# Side-chain swaps in a nanobody against gamma-glutamylcyclotransferase

Target, a gamma-glutamylcyclotransferase from Cyanophyceae: MRVFVYGTLKPGERFHQSYCADRLTSAQPAIARGQLFHLSLCGYPAMIVGDRQVRGFLLSFTEPSILSNLDWLEDYDPNSSPELNDYNRQEIEVFDTDGNSLGQAWAYIMNPERVRANGGIDLIDGWWEGNKY

Starting nanobody: QVQLQESGGGVVGPGGSLRLACAFSGRTSDLVAMAWFRQTPGEERDFVAAINWENGKTSYGDFVEGRFTITRDNAKNTVNLQMNFLKPEDTADYYCAATLPKGPPRQQPYWGQGTQVTVSS

Here is the predicted structure of the unmutated complex.
């Protein structure tokens, strides 16, 4: 089970230790295509579909059940219409820092309208740090 | 129950200043952020400014261009927006918003009733 993380789940960020560290088999720097925002009203970031680079980590886990925990954290309901979820979980292609494909990984993608409603600030360099916000 | 009450709106000439205030009726230890948005008729709400309640860090919409300052007063459960060098395009209803740690994201942010700012020559 592999998940691309760009925010509070990254190593060294607020929720990594409680949601990831004990179940993690590997973490490596990775890049995905999209756009990254800081949500000023939430205190955490969001990624939307786009053509720019989002920098984060590819996390690998032994247990498929990790997705249920992450879905709960992100308030994602796979049985809802995508328009009703703020984040939707989808598979995306991820790359290493040299540009080589690492294959598909799960990621949580936000609806652009919800980014606007939560005071999204564009992170042009594609990198979020919790201590800056 | 969360309630937000804006005040300080009014009519001012171009280049003038106004100070908006928003009173929060909940426990401030529960706040994630407070913010200002603005809206003109027929448009979506635009982000103006936000302040993170835990660490006091601020964010601003691009159109602010350094003219507005958001501040907080933890002792009075209030957030303020100092607006300087006002332009006619700043004319809008200004809304206070707040987010809390509890509750589904789809029910947030919580909104105030709004206060009108009119910049006219």

The site centred on a target loop carrying S40, L41 and C42. Binder A33, A35, F37, T99 and P109 gathered around target L41, while CDR2 reached target N131 to Y133, and CDR3 and the framework met the helix bearing target R114 and R116. Numbering is sequential along each chain, not by an antibody scheme.

All structures and binding outcomes were computed, and none was measured. Each trial was compared with the parent, the best design up to that point.

## Trial 1: V to P at position 32

Binder V32, in CDR1, rested against target C42. Proline was predicted to weaken binding. It kept no stable contact, and binder N55 lost its hydrogen bond to the target Y133 backbone. These losses apparently outweighed new packing between binder P104 and target W72.

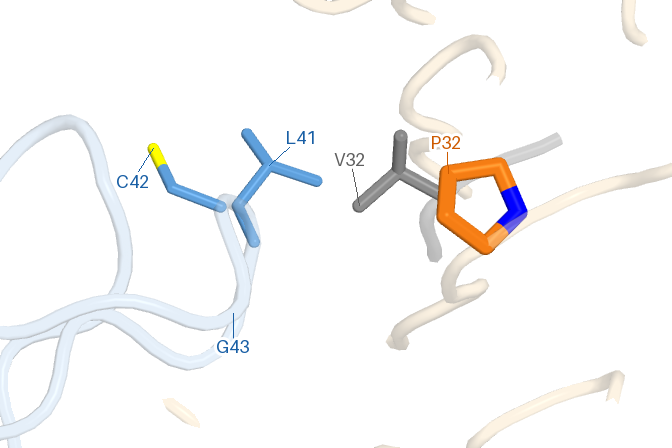
V to P at position 32 near target L41, C42 and G43, with the old side chain gray, the new one orange and target residues blue. Dashes in these pictures mark polar contacts in a single prediction; the description keeps to bonds found in a majority of the models.

## Trial 2: P to L at position 105

The backbone of binder P105, in CDR3, hydrogen-bonded to target R114. Leucine left predicted binding essentially unchanged, and the parent was kept. L105 lay against target F15 and L73 instead, so hydrophobic packing may have just offset the lost bond.

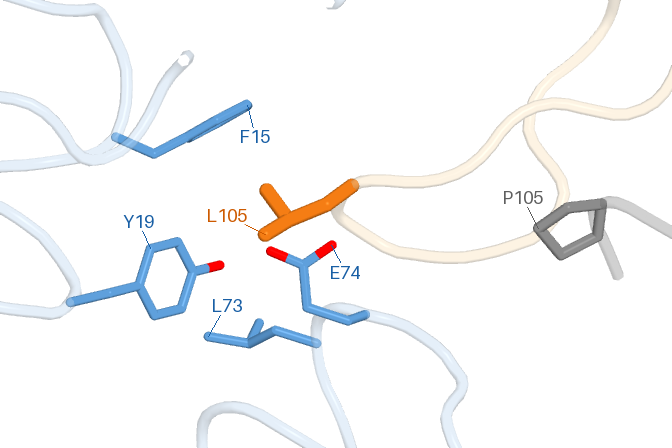
P to L at position 105 near target F15, Y19, L73 and E74, with the old binder overlaid on the new pose.

## Trial 3: N to G at position 52

Binder N52, in CDR2, only grazed target Y133. Predicted binding weakened with glycine. G52 had no lasting contact, although binder R106 gained a hydrogen bond to the target W72 backbone. Removing the side chain may have loosened CDR2.

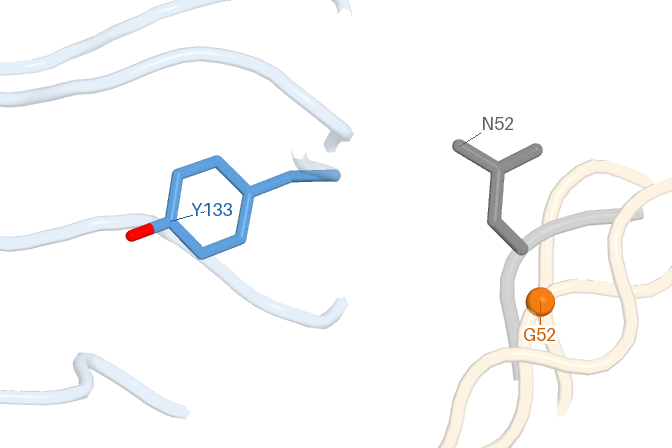
N to G at position 52 beside target Y133.

## Trial 4: P to I at position 109

Binder P109, in CDR3, lay against target L41. The swap was predicted to strengthen binding and entered the parent. I109 still met L41, while binder P105 now packed against target W72, and binder N52 and R106 hydrogen-bonded to the backbones of target Y133 and W72, respectively. Isoleucine perhaps preserved the hydrophobic contact while freeing CDR3 to settle differently.

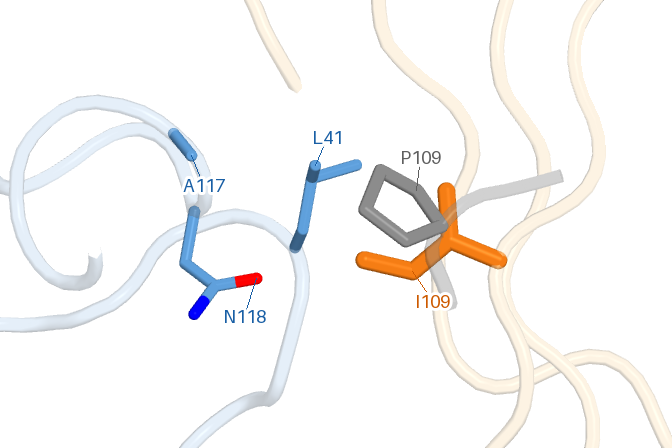
P to I at position 109 near target L41, A117 and N118.

## Trial 5: A to P at position 33, S to I at 59 and T to L at 99

Binder A33 and T99 touched target L41, with T99 also hydrogen-bonding to its backbone, and binder S59 touched target I121. Together the swaps were predicted to weaken binding greatly. No reliable pose emerged, so neither new contacts nor individual blame could be assigned, though leucine lacks threonine's hydrogen-bonding hydroxyl.

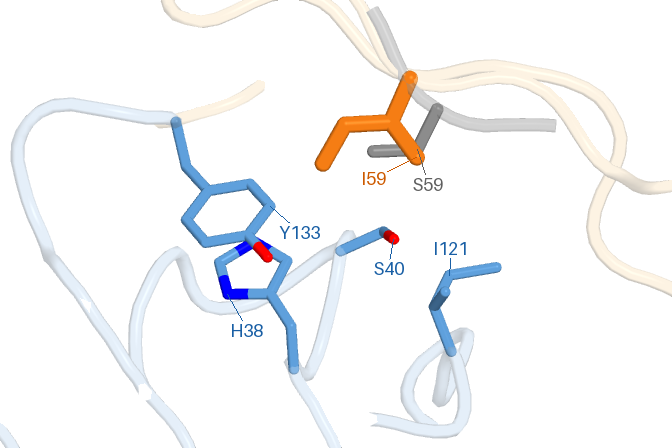
S to I at position 59 near target H38, S40, I121 and Y133.

## Trial 6: V to A at position 32

In this parent, binder V32 only brushed target L41 and C42. Alanine was predicted to weaken binding sharply. A32 held no contact, binder N52 lost its bond to target Y133, and binder P105 left target W72. Considering proline too, valine probably helped seat the neighbouring loops.

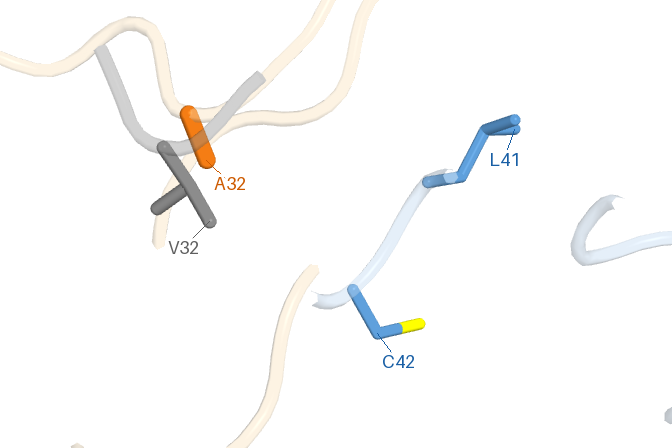
V to A at position 32 near target L41 and C42.

## Trial 7: L to F at position 100

Binder L100, in CDR3, had no persistent target contact. Phenylalanine brought a large predicted weakening. It made no contact either, while binder Q107 gained packing with target Y44 and binder P105 lost target W72. The effect was presumably indirect, and the contacts did not explain its size.

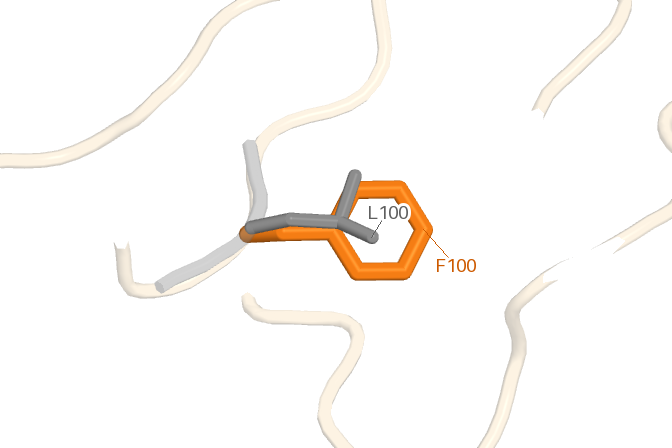
L to F at position 100, with no target residue near enough to draw.

## Trial 8: P to H at position 105

Binder P105 now sat against target W72 and L73. Histidine was predicted to strengthen binding, and this design became the parent. H105 nestled among target T8, F15, Y44, L73 and E74, hydrogen-bonding to T8 and E74 and, through its backbone, to Y44. Binder P104 gained target F15, although binder N52, R106 and Q107 lost hydrogen bonds to the target backbone. A ring that both packs and hydrogen-bonds probably suited this partly polar pocket, where leucine in an earlier parent had offered only packing.

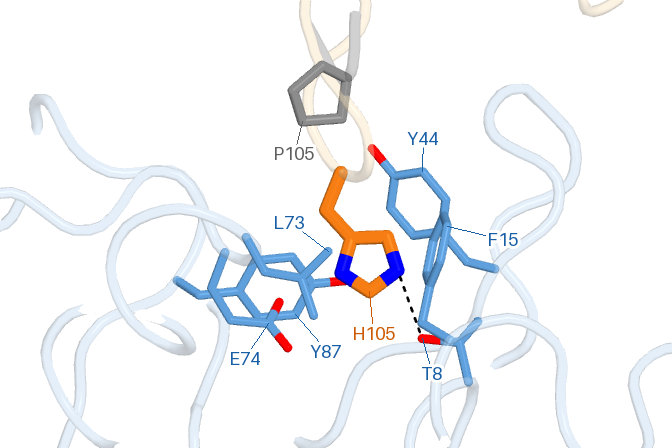
P to H at position 105 among target T8, F15, Y44, L73, E74 and Y87, with the old binder overlaid on the new pose.

## Trial 9: G to K at position 103

Binder G103 made no regular contact with the target. With lysine, predicted binding stayed about level, and the swap was not kept. K103 lay against target W72 and formed a salt bridge with target D75, while binder R106 gained one with target D86. The cost of desolvating these charges may have cancelled their benefit.

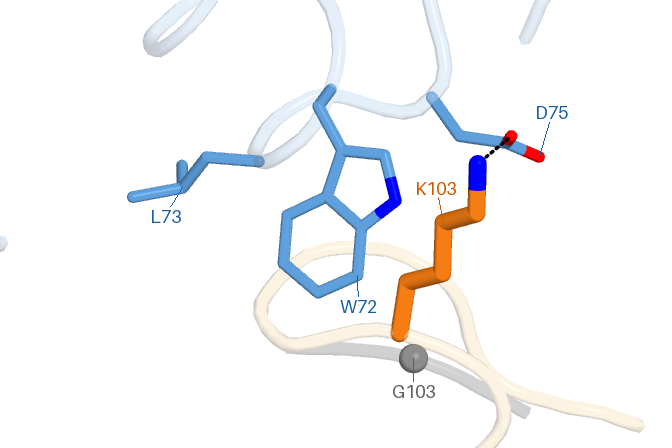
G to K at position 103 near target W72, L73 and D75.

## Trial 10: N to W at position 55, T to Y at 99 and H to I at 105

Binder N55 and T99 hydrogen-bonded to the backbones of target Y133 and L41, respectively, and binder H105 filled the pocket by target T8 and E74. The combination was predicted to weaken binding severely. The complex could not be placed with confidence. Replacing these polar side chains with bulkier or nonpolar ones plausibly disrupted their bonds, but no swap was tested alone.

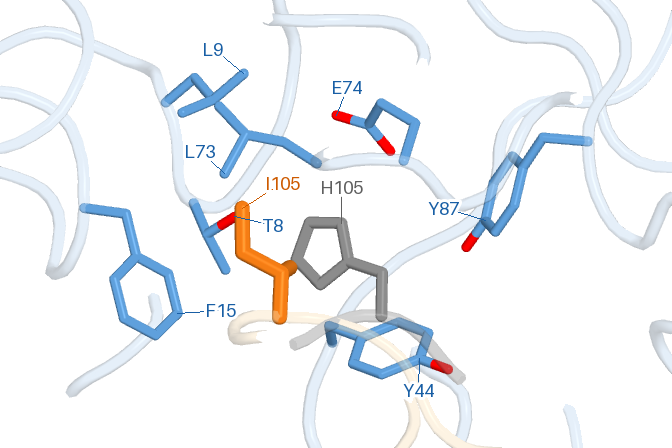
H to I at position 105 near target T8, L9, F15, Y44, L73, E74 and Y87.

## Trial 11: S to T at position 59, P to L at 104 and R to I at 106

Binder S59 hydrogen-bonded to target S40 and touched target I121. Binder P104 packed against target F15, W72 and L73, and binder R106 paired with target D75 and bonded through its backbone to target Y44. Predicted binding weakened greatly. T59 retained only the S40 bond, L104 only W72, and I106 lay against target E74, D86 and Y87. Lost packing and a hydrocarbon beside acidic groups were both plausible causes, but could not be separated.

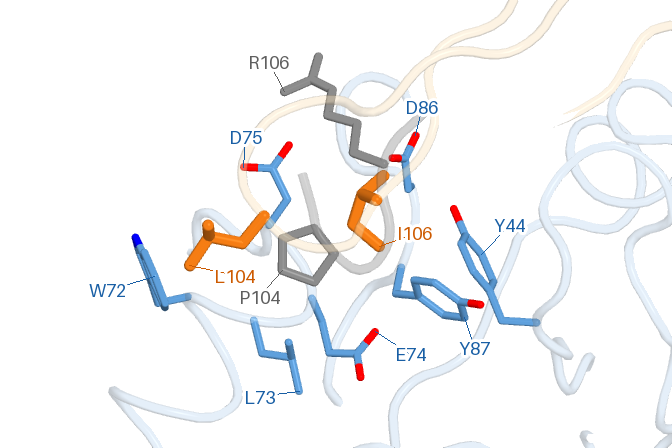
R to I at position 106 and P to L at 104 near target Y44, W72, L73, E74, D75, D86 and Y87.

## Trial 12: P to D at position 104

Binder P104 covered the hydrophobic patch of target F15, W72 and L73. Aspartate was predicted to weaken binding. It kept F15 and hydrogen-bonded to target Y19 but left W72 and L73, and binder R106 lost its backbone bond to target Y44. Proline's compact nonpolar ring likely fitted the patch and steadied the loop.

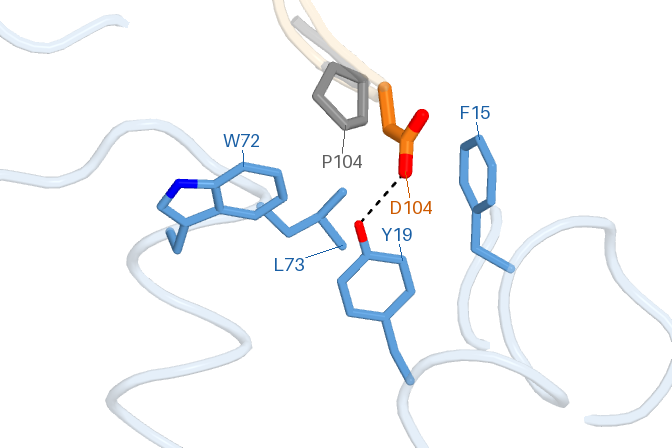
P to D at position 104 near target F15, Y19, W72 and L73.

## Trial 13: L to Y at position 100, G to K at 103 and Q to V at 107

Binder L100 and G103 lacked stable target contacts, while binder Q107 touched target C42 and Y44. The swaps were jointly predicted to strengthen binding, and all passed into the parent. Y100 made no contact, V107 kept C42, and K103 and binder R106 reproduced the salt bridges of trial 9. Because lysine alone had been neutral, the gain presumably needed Y100, V107 or both, but the contacts did not show why. The result also argued against a general intolerance of aromatic rings at position 100.

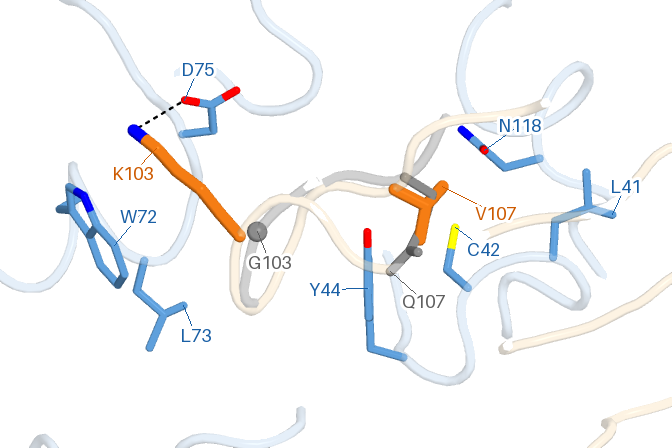
Q to V at position 107 and G to K at 103 near target L41, C42, Y44, W72, L73, D75 and N118.

## Trial 14: R to K at position 106

Binder R106 formed salt bridges with target D75 and D86, close to the like charge of target R114. Lysine made no appreciable difference to predicted binding, so arginine stayed. K106 preserved those bridges and the backbone bond to target Y44, suggesting that either positive group served, although binder E44 lost its salt bridge with target R116.

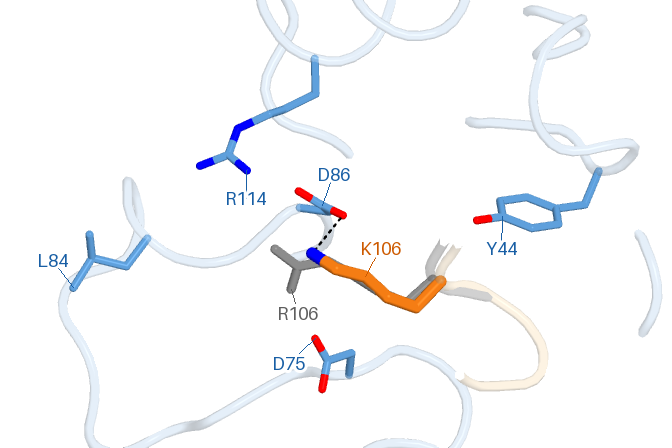
R to K at position 106 near target Y44, D75, L84, D86 and R114.

## Trial 15: A to M at position 35

Binder A35 packed against target L41. Methionine was predicted to weaken binding substantially. M35 still reached L41, but binder A33 lost it, binder F37 lost target A117, and binder E44 lost its bridge to target R116. The longer side chain probably crowded L41 and pushed its neighbours away.

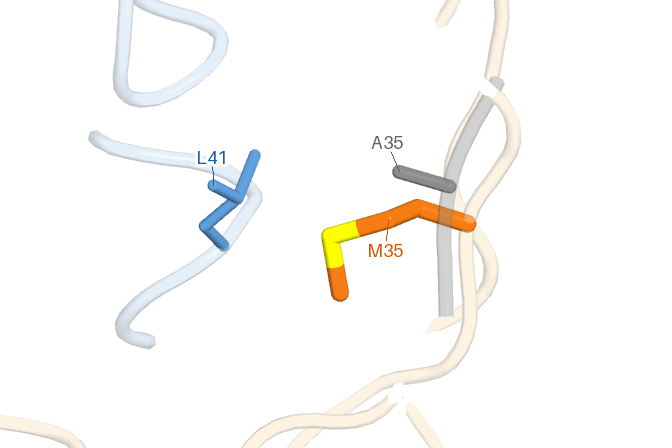
A to M at position 35 beside target L41.

## The final design

The best design came from trial 13 and carried Y100, K103, H105, V107 and I109. Its modelled interface was confident, and it was predicted to bind far more strongly than the starting nanobody.

Final nanobody: QVQLQESGGGVVGPGGSLRLACAFSGRTSDLVAMAWFRQTPGEERDFVAAINWENGKTSYGDFVEGRFTITRDNAKNTVNLQMNFLKPEDTADYYCAATYPKKPHRVQIYWGQGTQVTVSS

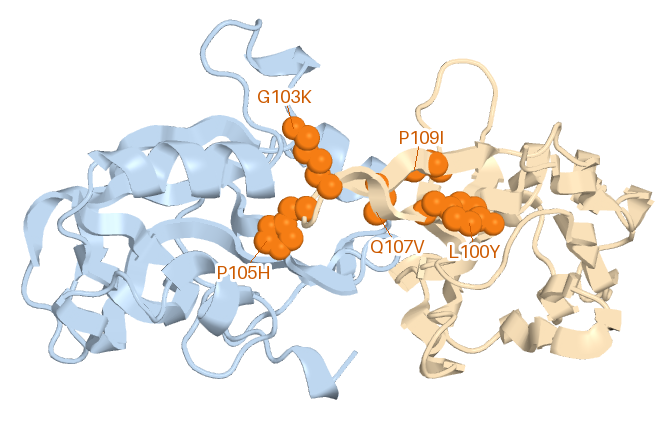
The whole final complex, with the target pale blue, the binder pale orange and side chains that differ from the start as orange spheres.

## What the predictions favored

Around target L41 and C42, the predictions favored a snug surface of binder V32, small A33 and A35, aromatic F37 and F47, and hydrogen-bonding T99. Isoleucine was preferred to proline at binder position 109, although it was not among the final direct contacts. Polar binder N55, K57 and S59 held the target's C-terminal backbone and S40.

In CDR3, they favored proline at 104 against target F15, W72 and L73, histidine at 105 for the pocket by target T8 and E74, and arginine or lysine at 106 facing target D75 and D86. Binder Y100, K103 and V107 were supported only as a set.

The binder swaps to avoid were added bulk at 35, alanine or proline at 32, glycine at 52, aspartate at 104, phenylalanine at 100 in the parent tested, and combinations that replaced polar contact residues with hydrophobic ones. Added contacts alone did not guarantee stronger predicted binding.